# Reshaping a minibinder against a Ruminococcus DUF7668 protein

The target was a DUF7668 domain-containing protein from an unclassified Ruminococcus, or possibly one domain of it: MTEQEAKDLAEPIIKEIVNCMADRRYDLIPDSIGFQAEGITIEDFKEWAEDYLTDNELSHYDRYGVPIDFQPQYDKSLYHQFWVDFDKSGTSFEACYDLSTDGKLNDLTLITEFVLHEDGIKVYIVDLHVM

The starting design was a 67-residue minibinder: GERRIEYRKDGKKIEAVFDEENPFIVTLYVKDKNGNVLKTVTRTISEEEYKLLLSPRSSREIADKLL

The predicted pose of the binder on its target:
């Protein structure tokens, strides 16, 4: 599987999660999407997402694909708001999306994992990672 | 301000905080779901380890080794 094929596979799923976060409709995140850690529920994920906003005095998350006023220390052509990272065995990859508020990046990244099985692909929310 | 990274593992929150004067000194905290600090570790890291802490997958791997 190429990087572009992984991105194409992951994009609609990332978009759906991000839009649910933006709409504060965590209940609409598909039940088919699991959580990588045992015992974690959608209510835990909601708590993580909402606590981040409160702790950082932010009102909301932008919808997927809102243009970003990016100000990197390096060349803009090298910045990727959305990227994939294959595991060493090639049997899974992480898909990562940098979240924003009002077109300005916050320091929170949505991390998902795609596990490739013979009978299909399993998708998991891994974390909301502060960078 | 202090730079930090945060991620979750096994029902706990891992937080790595870089020293304001020397970014190669990092303090890692392991916190439970209620925010109680379960473990604190301070390490001096290499420039390469510092760079690896700036991306999600490698940061989790390096932080786990430092704990």
């Amino acid at each position: 599987m190429t990087e572009q094929e992984a991105k194409d596979l992951a994009e609609p799923i990332i978009k759906e999660i991000v839009n649910c976060m933006a709409d504060r409709r965590y209940d609409l995140i598909p039940d088919s999407i699991g959580f990588q850690a045992e015992g974690i529920t959608i209510e835990d994920f909601k708590e993580w997402a909402e606590d981040y906003l409160t702790d950082n005095e932010l009102s909301h998350y932008d919808r997927y694909g809102v243009p970003i006023d990016f100000q990197p220390q390096y060349d803009k052509s090298l910045y990727h708001q959305f990227w994939v990272d294959f595991d060493k065995s090639g049997t899974s990859f992480e898909a990562c999306y940098d979240l924003s508020t009002d077109g300005k990046l916050n320091d929170l990244t949505l991390i998902t994992e795609f596990v490739l099985h013979e009978d299909g692909i399993k998708v998991y929310i891994v974390d909301l990672h502060v960078m | 301000g202090e730079r930090r990274i945060e991620y979750r593992k096994d029902g706990k929150k891992i937080e790595a905080v870089f020293d304001e004067e020397n970014p190669f000194i990092v303090t890692l905290y392991v916190k439970d779901k209620n925010g109680n600090v379960l473990k604190t570790v301070t390490r001096t890291i290499s420039e390469e380890e510092y760079k690896l802490l700036l991306s999600p997958r490698s940061s989790r791997e390096i932080a786990d080794k430092l704990l």

The site lay mostly on the target's strands, including the stretch from D127 to the end of the chain at M131. The binder's first strand ran alongside that stretch and reached the target's W48, on a helix. The binder's second helix faced the target's W83, D85, D87, E94, H129 and M131.

All structures and binding outcomes here were predicted by computer, and none was measured. Each step made one or two substitutions in the current lead, the best design up to that point, and was compared with it.

## The paired strands and the neighboring helix

Step 1 changed Y to R at position 7 and S to D at position 55. The binder's Y7 had rested against the target's H129, while S55, in a loop, only grazed the target's M131. Computed binding went down sharply, and the starting design remained the lead.

The variant could not be placed reliably on the target. Losing a ring beside the histidine may have hurt, as may adding a negative charge near an acidic surface, but the two effects could not be separated.

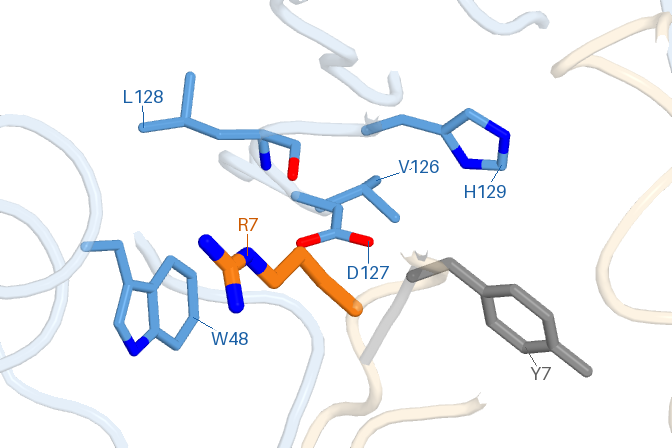
Y to R at position 7, overlaid on the earlier pose near the target's W48, D127 and H129, with the old side chain gray, the new one orange and target residues blue. In every panel, a dashed line is a polar contact in that particular model; the text goes by what most predictions agree on, which may be fewer bonds.

Step 2 changed E to T at position 6. The binder's E6 lay against the target's V130, and their backbones shared a hydrogen bond of the kind that pairs strands. The variant was a poorer predicted binder and was dropped.

Its position on the target was uncertain. Threonine usually suits strands and can make the same backbone bond, so perhaps its short, branched side chain fitted V130 less well than a longer one.

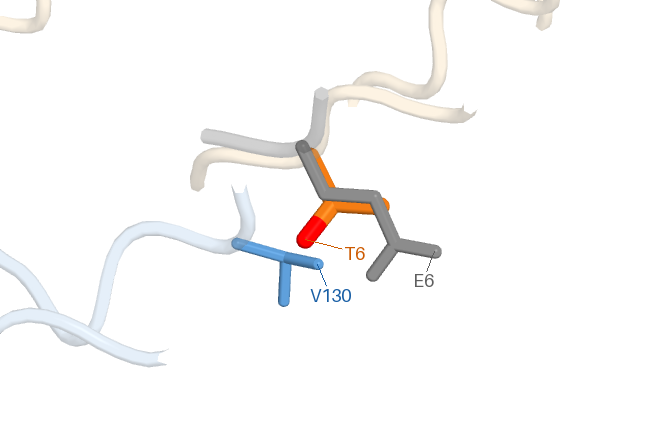
E to T at position 6, beside the target's V130.

Step 3 changed R to Q at position 8 and P to K at position 56. The binder's R8 lay against the target's W48 and D127, formed a salt bridge and a backbone hydrogen bond with D127, and hydrogen bonded to the backbone of L128. P56, in the binder's second helix, sat against the target's W83 and M131. The pair was predicted to bind much worse and was discarded.

No dependable arrangement of the complex emerged. One substitution removed the salt bridge's positive partner and the other put a charge among nonpolar side chains, so either could have contributed.

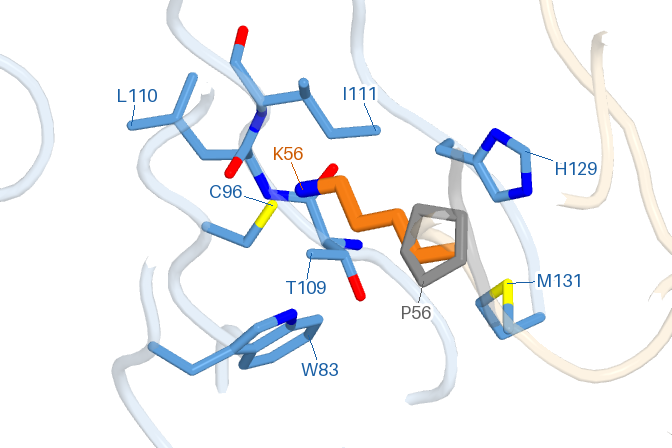
P to K at position 56, overlaid on the earlier pose near the target's W83, I111, H129 and M131.

## The helix and the acidic patch

Step 4 changed R to H at position 57. The binder's R57 touched the target's D85, D87 and E94, holding D85 through both a salt bridge and a hydrogen bond to its backbone. Computed binding went down, so arginine stayed.

The model left the variant's placement in doubt. Histidine is shorter and mostly uncharged at neutral pH, which probably made it a weak replacement among three acidic side chains.

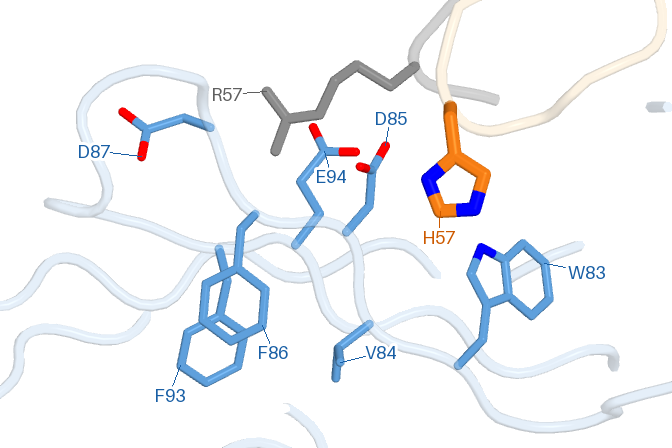
R to H at position 57, overlaid on the earlier pose near the target's D85, D87 and E94.

Step 5 changed R to L at position 60. About one helical turn beyond R57, the binder's R60 formed a salt bridge with the target's E94 and leaned on H129. This design was a far poorer predicted binder and was set aside.

It too lacked a trustworthy pose. Leucine can supply nonpolar contact but cannot pair with a carboxylate, so the missing charge opposite the target's E94 was a likely cause.

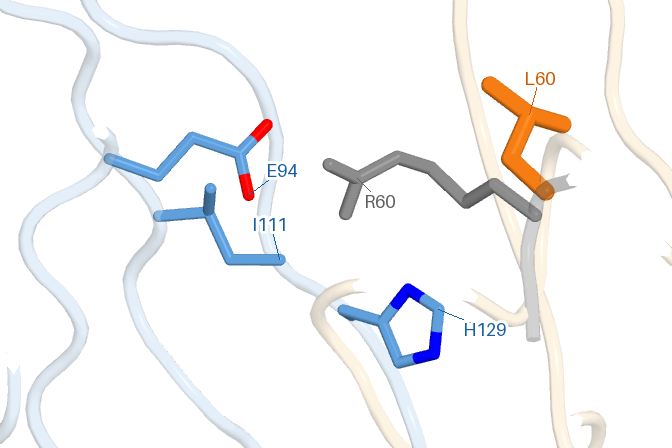
R to L at position 60, overlaid on the earlier pose near the target's E94, I111 and H129.

## Side chains facing the target's tail

Step 6 changed I to N at position 5 and Y to H at position 7. The binder's I5 had touched the target's M131, and Y7 the target's H129. Computed binding was about the same, and the starting design kept its place.

The new N5 and H7 met the same respective partners. Histidine preserved a flat ring at position 7, which may be why that contact survived. Position 5 apparently did not need a nonpolar side chain, although opposing effects of the two substitutions could have canceled.

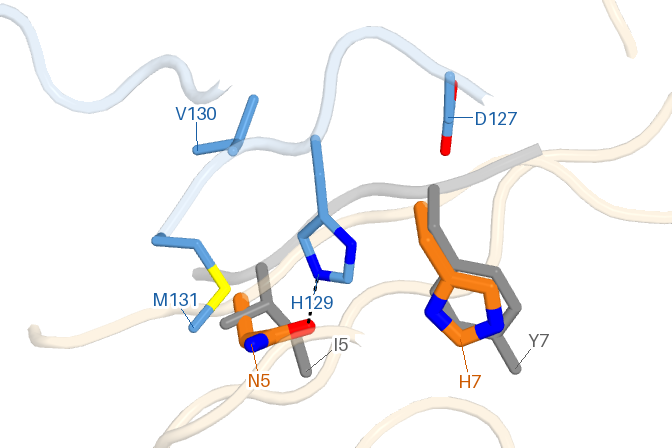
I to N at position 5 and Y to H at position 7, with the target's D127, H129, V130 and M131.

Step 7 changed I to M at position 5, again replacing the isoleucine that rested on the target's M131. The variant was predicted to bind worse and was not kept.

The model could not settle on how it sat against the target. Methionine keeps the nonpolar character that asparagine had given up, and the contacts did not explain why this seemingly milder substitution fared worse.

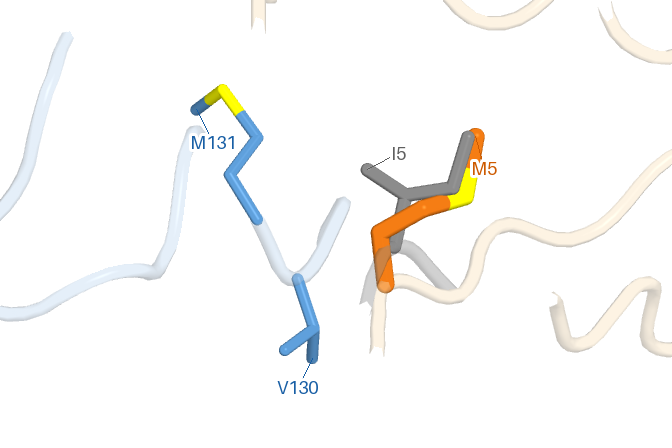
I to M at position 5, near the target's V130 and M131.

Step 8 changed R to K at position 4, where the binder's arginine lay against the target's V130. Computed binding went down, leaving the lead unchanged.

K4 only brushed the target's V130 and M131. Since both side chains are positive, the difference probably came from shape, with arginine's greater length and flat tip offering more surface to the valine.

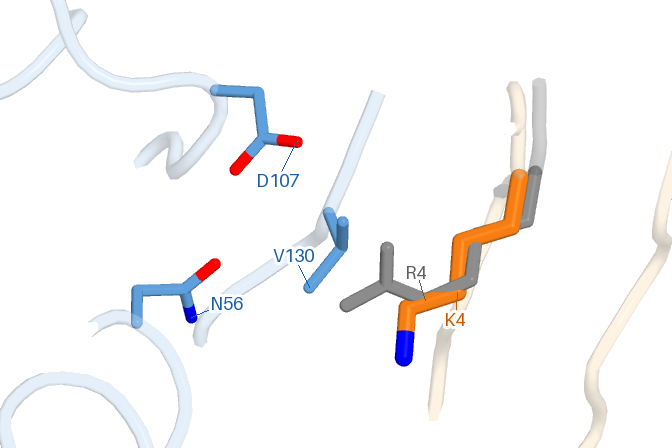
R to K at position 4, with the target's N56, D107 and V130.

## The loop, the helix and the strand around H129 and M131

Step 9 changed L to A at position 54, in the binder loop leading into the second helix. L54 had made only glancing contact with the target's M131. The variant was a much better predicted binder and became the current lead.

A54 still only skimmed M131, and the binder's I5 lost its contact with that residue. In this design, the binder's P56 touched the target's I111 and H129 as well as W83 and M131. A smaller side chain may have let the loop and helix settle more favorably, though position 54's own contacts did not account for so large a gain.

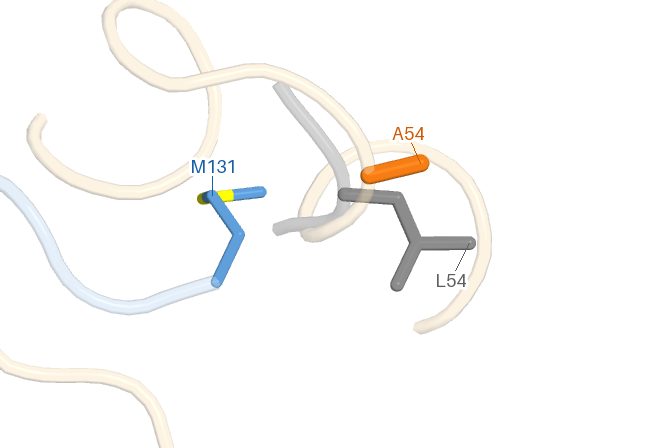
L to A at position 54, near the target's M131.

Step 10 changed P to L at position 56. The binder's proline was nestled among the target's W83, I111, H129 and M131. Computed binding went down steeply, and the lead kept its proline.

The leucine variant had no reliable placement. Being nonpolar was evidently not enough. Proline's compact ring may have fitted the space better, and its rigid backbone may have helped shape the start of the helix.

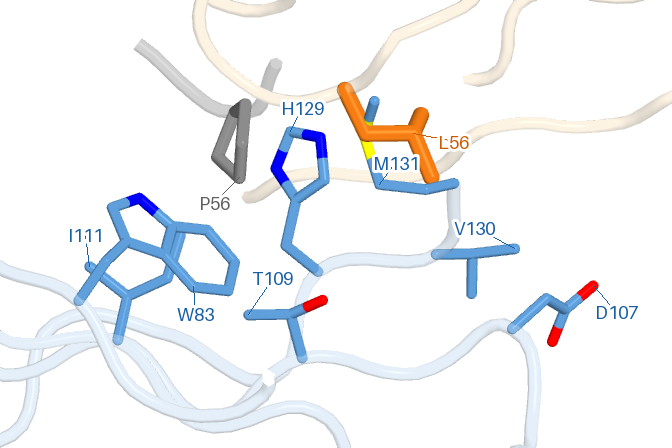
P to L at position 56, overlaid on the earlier pose near the target's W83, I111, H129 and M131.

Step 11 changed R to E at position 8 and K to G at position 33. The binder's R8 engaged the target's W48, D127 and L128, whereas K33, in a loop, had no consistent contact with the target. The result was predicted to bind far worse and was discarded.

How it would sit on the target was unclear. Glutamate facing the target's D127 would turn attraction into repulsion, making it the likelier cause, but glycine might also have loosened the binder's loop.

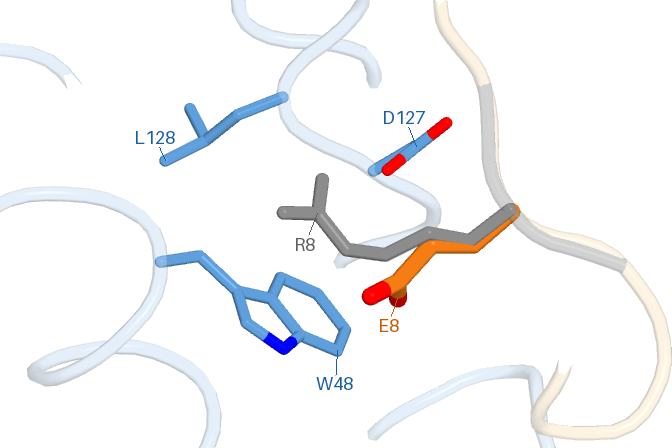
R to E at position 8, overlaid on the earlier pose near the target's W48, D127 and L128.

Step 12 changed E to Q at position 6 and S to Q at position 59. The binder's E6 was paired with the target's V130, and S59, on the second helix, hydrogen bonded to the target's H129. Computed binding went up, and both glutamines joined A54 in the current lead.

Q6 kept the backbone bond and the contact with V130. Q59 kept the bond to H129 and also reached M131, lying against it and hydrogen bonding to its backbone. The binder's R3 gained a hydrogen bond to that backbone too. The longer reach at position 59 could have helped, as could removing a negative charge at position 6, but this step alone could not divide the credit.

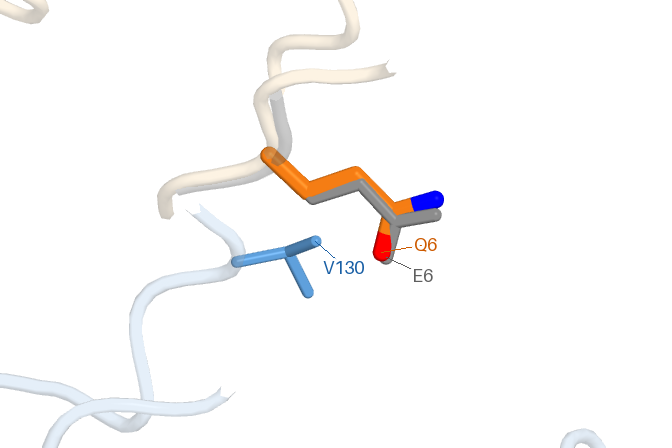
E to Q at position 6, beside the target's V130.

Step 13 changed Q back to S at position 59, where the binder's glutamine spanned the target's H129 and M131. The reversion was a poorer predicted binder, so Q59 stayed.

Serine held on to H129 but lost both interactions with M131. With Q6 still in place, this isolated a contribution from Q59, probably because glutamine was long enough to engage both target residues.

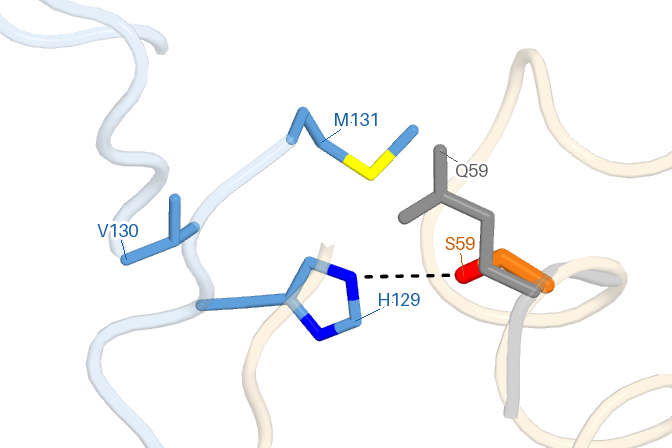
Q to S at position 59, with the target's H129, V130 and M131.

Step 14 changed A to L at position 54 and Q to S at position 59. The binder's A54 lightly touched the target's M131, while Q59 bonded to both H129 and M131. Computed binding went down by a wide margin, and the lead was retained.

S59 again reached only H129, and L54 just grazed M131. The binder's I5 regained its contact with M131, while R3 lost its hydrogen bond there. The drop exceeded that from serine alone, supporting a separate benefit from alanine. Position 54 seemed to influence how the rest of the binder met the target's tail.

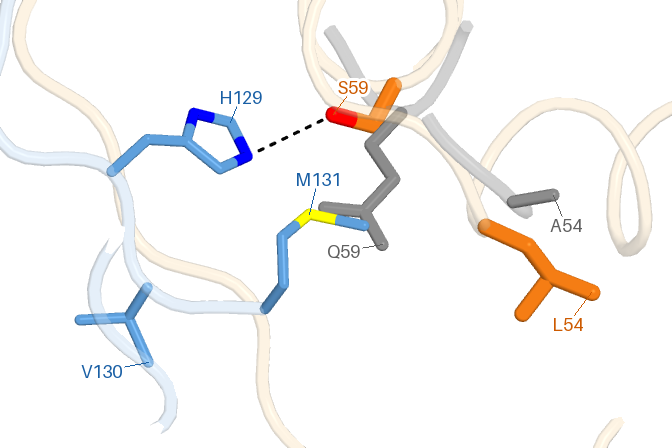
Q to S at position 59 and A to L at position 54, with the target's H129, V130 and M131.

## The contacts at W83 and D127

Step 15 changed P to Q at position 56, replacing the binder's ring amid the target's W83, I111, H129 and M131. This variant was predicted to bind much worse and was not carried forward.

Q56 still touched W83 and M131 and found a hydrogen bond to the target's D98, but it lost I111 and H129. Elsewhere, the binder's Q6 gained a backbone hydrogen bond to the target's H129, and R57 lost its bond to the backbone of the target's D85. The new bonds apparently could not make up for a less snug helix. Lysine, leucine and glutamine are all longer and more flexible than proline, which may explain their shared result, though lysine was never tried alone.

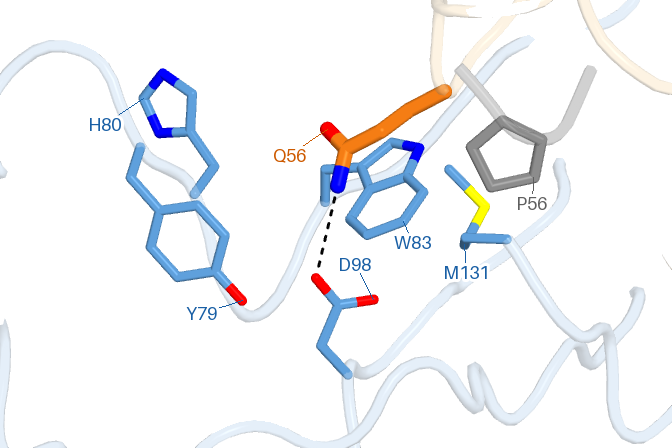
P to Q at position 56, with the earlier binder overlaid on the new pose near the target's W83, D98 and M131.

Step 16 changed R to Q at position 8, this time by itself. The binder's R8 touched the target's W48 and bonded to D127 and L128. Computed binding went down, and arginine was kept.

Q8 preserved the contacts with W48 and D127 and the backbone hydrogen bond to D127. It lost the salt bridge and the bond to L128's backbone, suggesting that arginine's charge and reach both mattered.

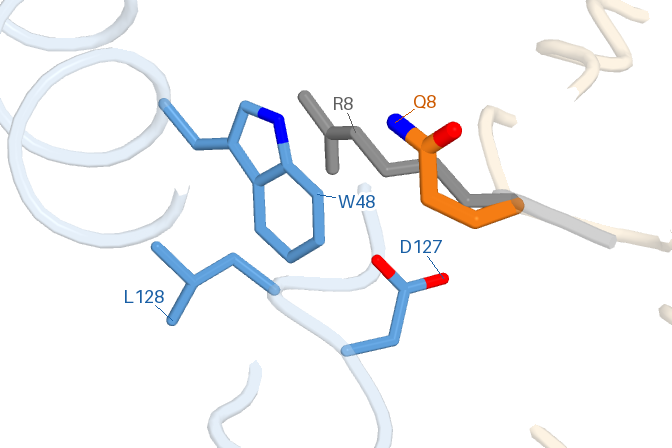
R to Q at position 8, with the target's W48, D127 and L128.

## What this target wants from a binder

The best design was the lead from step 12, with E to Q at position 6, L to A at position 54 and S to Q at position 59. It was a far better predicted binder than the starting design, and its interface was modelled with confidence.

Its sequence was: GERRIQYRKDGKKIEAVFDEENPFIVTLYVKDKNGNVLKTVTRTISEEEYKLLASPRSQREIADKLL

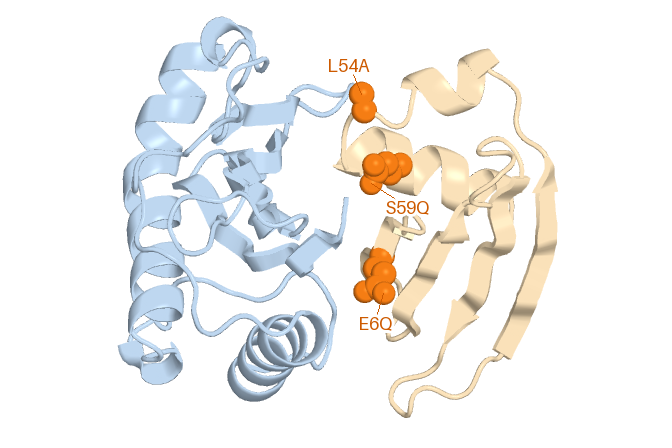
The whole final complex, with the target pale blue, the binder pale orange and the side chains that differ from the start as orange spheres.

Along the binder's first strand, the predictions favored backbone pairing between position 6 and the target's V130, with a long, unbranched side chain there. Glutamine served, though its advantage over glutamate was never isolated. Position 7 kept a ring against the target's H129 in every lead. Arginine was preferred at position 8, opposite the target's W48, D127 and L128, and did better than lysine at position 4.

On the helix, the predictions favored compact, rigid proline at position 56, among the target's W83, I111, H129 and M131. They favored arginines at positions 57 and 60 to pair with the target's D85 and E94, and glutamine at position 59 to span its H129 and M131. In the loop just before, small alanine did much better than leucine at position 54.

The predictions argued against removing the binder's positive charges opposite the target's D85, E94 and D127, replacing P56 with a longer side chain, or restoring bulk at position 54. They also disfavored methionine at position 5, threonine at position 6 and serine at position 59.